# Substitutions in a nanobody against an ERCC4 domain-containing protein

The target was an ERCC4 domain-containing protein: MKLAKYKACICEGSAEEAIMDVLIDNHLLIFEREEMLEEQVIRCREGKKFEEKYLRKGFMDKISVIRVLDSRRENFKISKAYENKVDVINVITAPEIEMLIIYNEGKYDDFKKSKLKPSDYCKRNHKMKEVKTYSFVKKYFSNPAILMDAIKKYYEMSRIPKGEYTLLDLINYNNS

The starting nanobody, numbered sequentially along its chain, was: EVQLVESGGGLVQAGGSLRLSCVASGITISNNVMAWYRQPPGNERDWVATIKSRSTYYADSVKGRFTVSRDNAKNTLYLQMNSLEPEDTATYYCWDLENIIWGQGTLVTVSS

Co-folded model of the target and the binder:
């Protein structure tokens, strides 16, 4: 994956934001926080609002807009005036961030038998009632090796559709 | 068997220096993303330094005092620690991203 000099990281929710903050603060991504607009994850779901805030100020450099999504396929429209300055890259956390927790706990087989949604399965544990919040996810994955093991296990065991980007595509593996 | 083994820890007076080593076996670490973490007594593990390809990164608390480096011929990661402070007291761990493996840790104690 080739990225522009500047990145705009857009997360759909607080859990995704927490995951991205753990990854960037531990230098595990193919880019650094200093390369990000505002040096932070951005909450901006509409292309028009993104244009108003960042593109109409005469910004000269190309931007990679990295949208971290949980399988939702919402449009992110950039007007034709700015098409040359923006690459939109969708990164799928599919199915849901809670699956990283389920795999880390070794509970995938039990989860499958339950036939529950991932979030509902996690919330059966009183200690995981806040599983979608920034603070819970940040604390749960505060050790980056645990997060990386969960990401690697999930994507190795999952059937990811061909041509989609995942969190692994953002990870700086120094392999050829 | 894949293994990371840290060494070089010990007792040192404030202002002193230590060099930690992390020897890898069962894998080749050249070009791997590798890091040093430390765990102060009674606290959680904190990030210290990372080496990617040709780039190095440091926590603010250690910038200018610590240097991470790698010797590919010896399959060894190093952490040079200068101007040590009592706050640097911790068990230091080597970590490899590609294999998601930790070393056993080496204890560094900085006395005043």

All structures and effects on binding were computed, and none was checked by experiment.

1. N31Y+K52R, in CDR1 and CDR2, performed about as well as the starting nanobody in silico. The starting design had no reliably modeled position on the target. In the variant, R52 hydrogen-bonded to the backbone of target H27 and L29, formed a salt bridge with E32 and rested against N172, while binder Y31 only grazed target Y173 and N174. These contacts brought no overall advantage, and the starting design remained the parent.

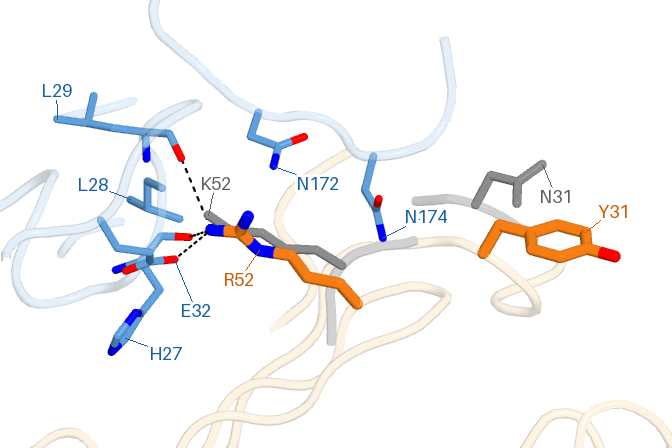
K52R and N31Y, with old side chains in gray, new ones in orange and target residues, including H27, L29, E32 and N174, in blue. These views use one predicted model apiece and draw its polar contacts as dashes; the discussion ignores those that don't recur across predictions.

2. K52I was predicted to impair binding. It replaced a flexible, positively charged CDR2 side chain with a branched hydrophobic one. Neither parent nor variant could be placed with confidence, so contacts could not explain the decline. K52 was retained.

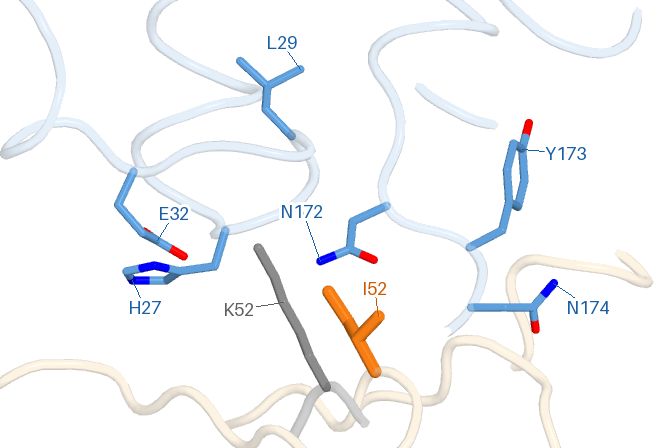
K52I with target H27, L29, E32 and N172.

3. N31D+V33N+T50S outperformed the parent in silico. The nanobody now adopted a defined pose, in which CDR1 residue N33 hydrogen-bonded to the backbone of target H27, something a valine side chain cannot do. D31 in CDR1 and S50 in CDR2 only brushed target N174 and H27, respectively. The hydrogen bond was a plausible contributor, although no substitution was tested alone. All three were carried forward in the new parent.

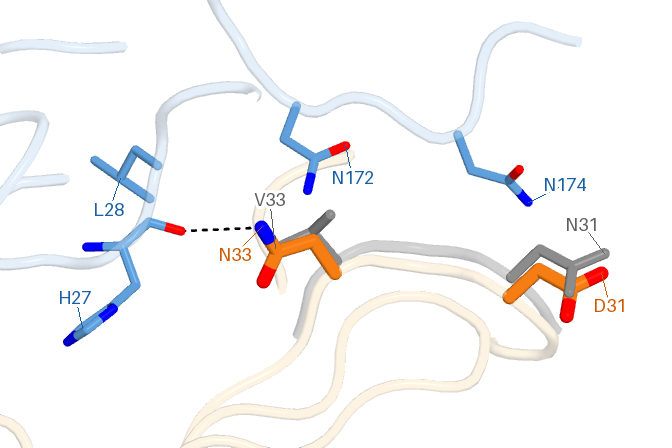
V33N and N31D with target H27, L28, N172 and N174.

4. D31H+W95Y+L97F was predicted to impair binding severely. In the parent's CDR3, W95 lay against target A145, and L97 nestled among target L28, M148, I171 and Y173; binder D31 hardly reached the target. The variant had no dependable pose. This hydrophobic patch may have needed the particular shapes of leucine and tryptophan, but the combined change left the cause open. The parent was kept.

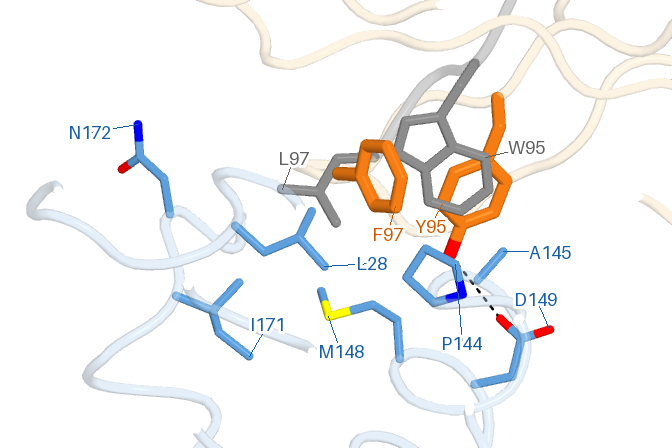
L97F and W95Y with target L28, P144, A145, M148 and I171.

5. S53I+E98R improved predicted binding. In CDR2, S53 had lacked a stable partner, whereas the larger I53 packed against target N174. In CDR3, R98 made only glancing contacts near the target's C-terminal end, as E98 had, but with the opposite charge. Elsewhere, binder N33 gained a hydrogen bond to the backbone of target N172, and binder S50 and W95 settled against target H27 and P144, respectively. Binder I100 lost its packing against target D149. The benefit may therefore have involved a broader adjustment of the fit. This variant became the parent.

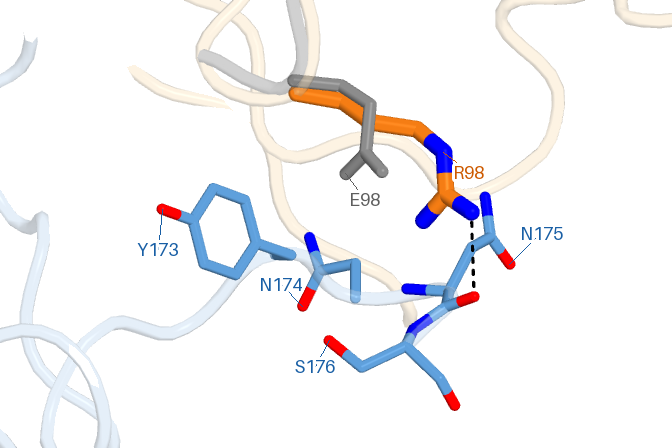
E98R with target Y173, N174, N175 and S176.

6. N33R+R98K underperformed the parent by a wide margin in silico and was discarded. Binder N33 had hydrogen-bonded to the backbone of target H27 and N172, while R98 had skimmed target Y173 and S176. No convincing pose remained. A long arginine may not have fitted where a compact amide bridged two parts of the target, though the lysine could also have contributed.

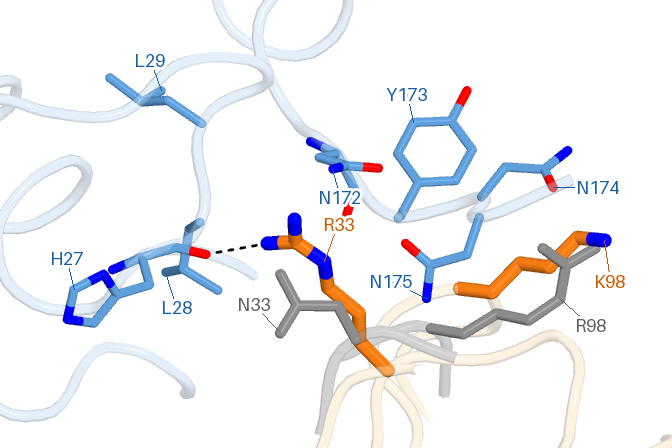
N33R and R98K with target H27, N172, Y173 and N174.

7. For K52L+Y57K+L97F, predicted binding was greatly impaired. In the parent's CDR2, K52 had hydrogen-bonded to the backbone of target H27 and L29 and paired with the charge of E32, while binder Y57 lay against target H27 and E32. The variant removed that amine and that ring, and enlarged binder L97 in the hydrophobic patch. Any of these changes might explain why it could not be placed reliably. None was kept.

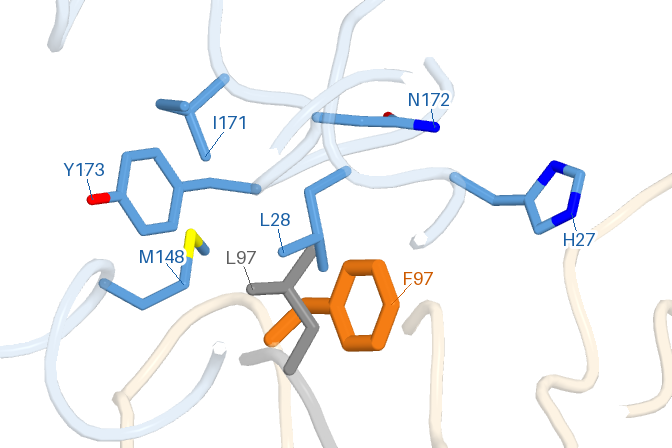
L97F with target L28, M148, I171 and Y173.

8. D31E+N33Q+S50D strongly underperformed in silico, leaving the parent unchanged. Binder D31 had been peripheral, but N33 and S50 had both engaged target H27. The variant's pose was uncertain. Glutamine preserves the amide of asparagine but adds a methylene, which may have spoiled the hydrogen-bond geometry. Aspartate may also have been a poor fit where a small, neutral serine had packed.

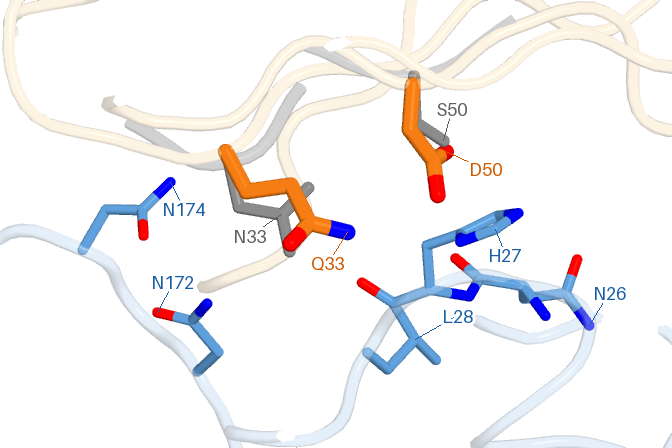
N33Q and S50D, laid onto the parent's pose, with target N26, H27 and N172.

9. Y57N alone was predicted to impair binding sharply. The parent's tyrosine had packed against target H27 and E32, and with asparagine the nanobody no longer had a well-defined position. Both side chains can form hydrogen bonds, so the result suggested that the reach and broad surface of the aromatic ring mattered here. Y57 stayed.

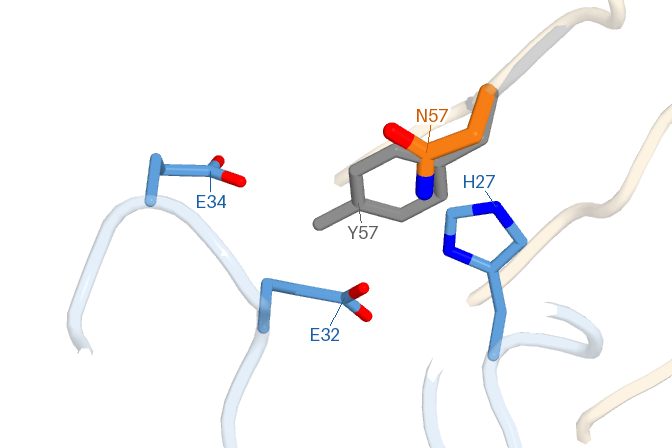
Y57N, laid onto the parent's pose, with target H27, E32 and E34.

10. D31N+R98F underperformed heavily in silico and was dropped. Binder D31 had only grazed target N174 and N175, and R98 had been equally marginal at target Y173 and S176, yet the variant lacked a trustworthy pose. Such light contacts did not explain the loss. Both substitutions removed a charge, so longer-range electrostatics may have played a part.

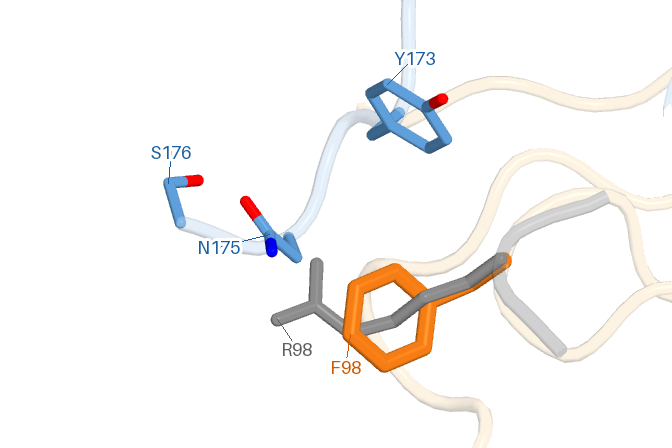
R98F with target Y173, N175 and S176.

11. S50A+K52V+I53F, all in CDR2, was predicted to impair binding greatly. In the parent, S50 had contacted target H27, K52 had made polar bonds to target H27, L29 and E32, and I53 had rested on target N174. The variant gave up a hydroxyl and a charge, added a bulky ring and could not be positioned with confidence. These effects could not be separated, and the parent stood.

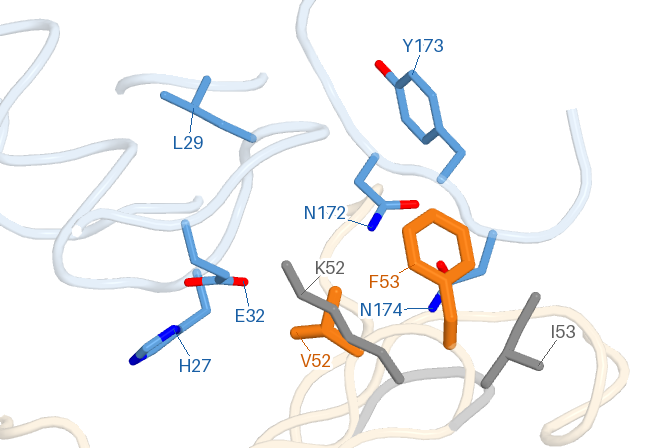
K52V and I53F, laid onto the parent's pose, with target H27, L29, E32 and N174.

12. With R98M, the nanobody underperformed its parent by a large margin in silico. Arginine had made only faint contact with target Y173 and S176, but replacing it was enough to leave the pose unresolved. Methionine is also long and flexible, so the loss of a charged, polar tip was a possible cause, although the contacts did not establish one. R98 was retained.

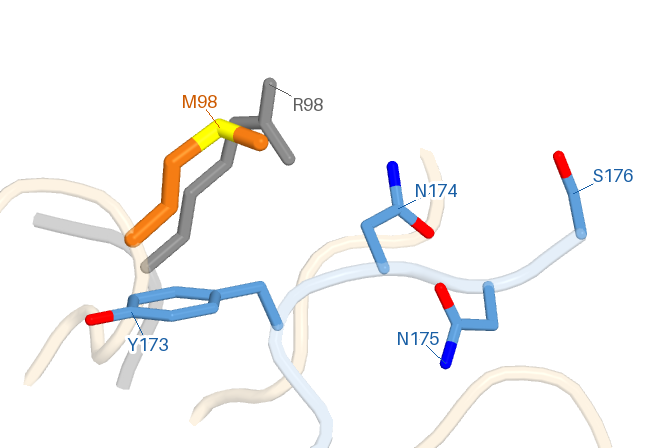
R98M with target Y173, N174, N175 and S176.

13. I100F, in CDR3, severely impaired predicted binding and was set aside. Isoleucine had packed against A145 and M148 on a target helix, whereas the phenylalanine variant found no reliable placement. Since the side chain remained hydrophobic, size or shape was the likelier problem: a rigid ring may have been too bulky beside the helix.

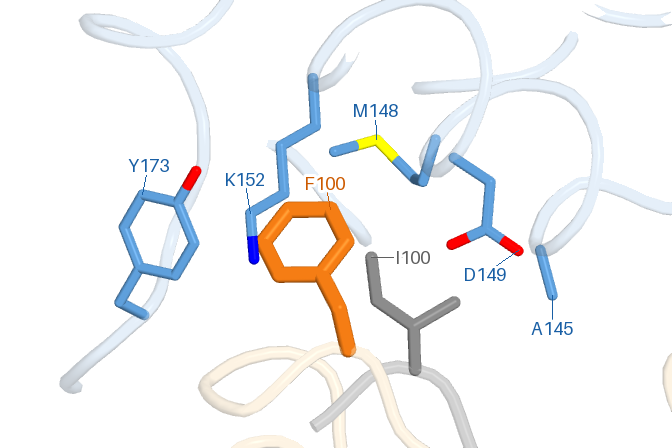
I100F with target A145, M148, D149 and K152.

14. S50K+R98G+I100V fell far short of the parent in silico and was not carried forward. It put a long, charged side chain where serine had met target H27, removed the arginine near target Y173 and shortened the residue facing target A145 and M148. No clear pose emerged. Given the result for R98M, losing the arginine may have sufficed, though crowding at binder position 50 was also plausible.

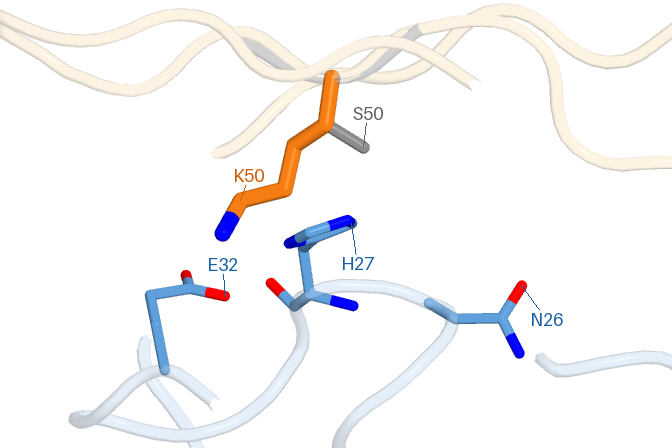
S50K, laid onto the parent's pose, with target N26, H27 and E32.

15. For S50T+I53G, a large impairment of binding was predicted. Threonine restored the starting residue, adding a methyl group where S50 had packed against target H27. Glycine removed the side chain that had leaned on target N174 and may have loosened CDR2. Either could have accounted for the variant's poorly defined pose, and both were discarded.

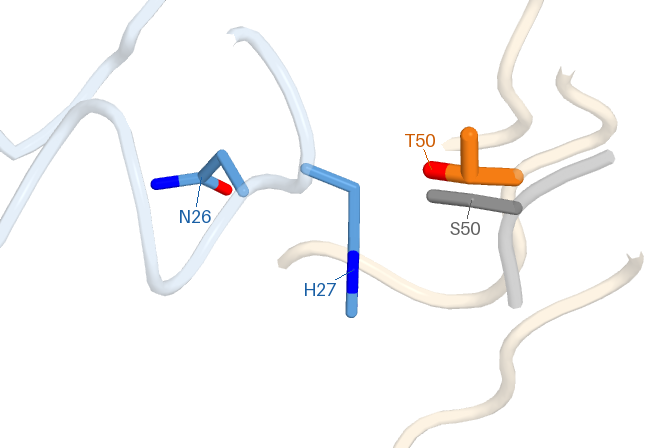
S50T with target N26 and H27.

16. I100N was predicted to improve binding greatly. Isoleucine had offered only nonpolar contact with target A145 and M148. Asparagine gave up the M148 packing but still lay against A145, and it hydrogen-bonded to both the A145 backbone and target D149. Binder R98 also gained a hydrogen bond to the backbone of target Y173. A compact amide apparently suited this polar edge of the hydrophobic patch better than isoleucine or phenylalanine did. The variant became the parent.

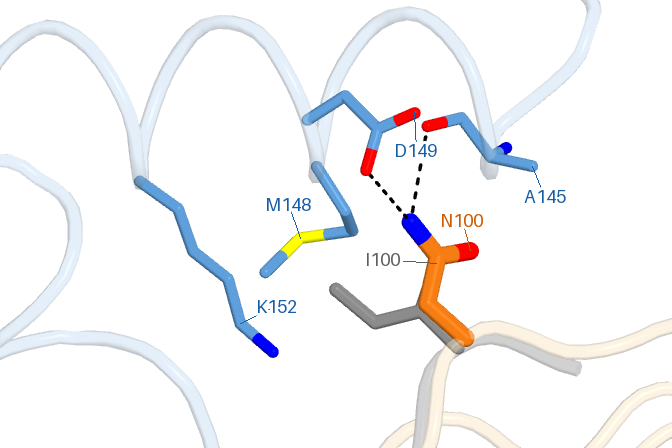
I100N with target A145, M148, D149 and K152.

17. N32H+K52T+I53A left predicted binding essentially unchanged. In CDR1, H32 brushed target N174 as N32 had, and in CDR2, A53 preserved the packing against that same residue. T52 lost the lysine's hydrogen bonds to target H27 and L29 and its salt bridge with E32, and only skimmed target N172 and N174. Those bonds thus seemed dispensable in this background, unless the other substitutions compensated. The parent was kept.

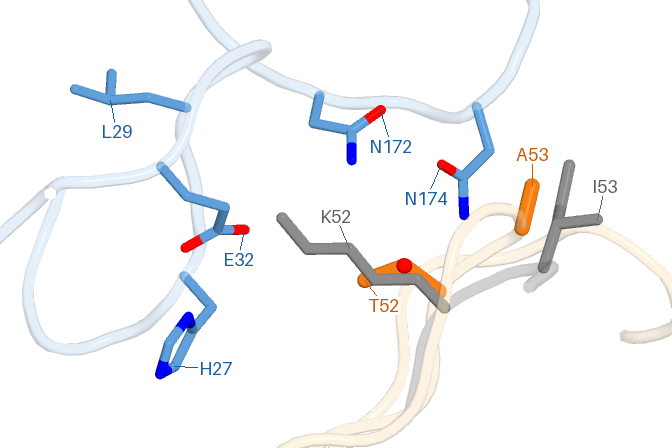
K52T and I53A with target H27, L29, E32, N172 and N174.

The best design was variant 16, which carried N31D+V33N+T50S+S53I+E98R+I100N, had a confidently modeled interface and far outperformed the starting nanobody in silico: EVQLVESGGGLVQAGGSLRLSCVASGITISDNNMAWYRQPPGNERDWVASIKIRSTYYADSVKGRFTVSRDNAKNTLYLQMNSLEPEDTATYYCWDLRNNIWGQGTLVTVSS

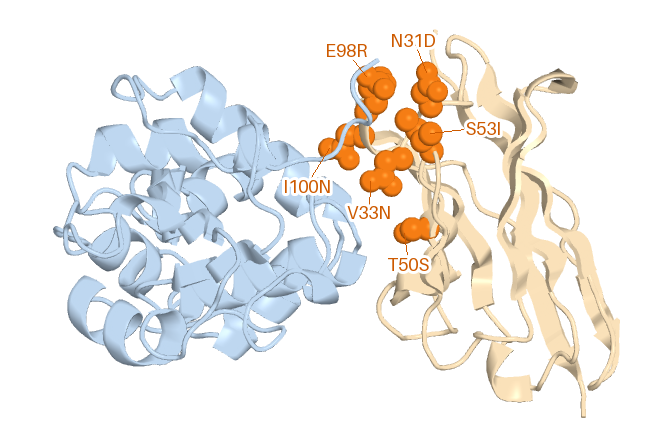
The final complex, with the target in pale blue, the nanobody in pale orange and side chains that differ from the start as orange spheres.

Against this target, the predictions favored a hydrophobic center bordered by compact hydrogen-bonding residues. In CDR3, W95 and L97 together covered target L28, P144, A145, M148, I171 and Y173. Beside them, N100 bonded to target A145 and D149, the only gain traced to a single substitution. A second asparagine, binder N33, linked the backbones of target H27 and N172. Single substitutions also supported an aromatic Y57 against target H27 and E32, and arginine over methionine at binder position 98, beside target Y173.

The framework contributed too, although it was never varied: Y37 hydrogen-bonded to target N26, W47 lay against target H27, and W102 covered target N143 to A145. The backbone of binder D31 bonded to target N174. K52 and I53 made good contacts but appeared more negotiable, since threonine and alanine were tolerated there alongside N32H.

The predictions most clearly disfavored trading the ring at binder position 57 for a short amide, making position 98 nonpolar or placing a bulky ring at 100. With less certainty, because these changes came only in combinations, they also argued against longer side chains at 33, anything larger than serine at 50, tyrosine at 95 and phenylalanine at 97.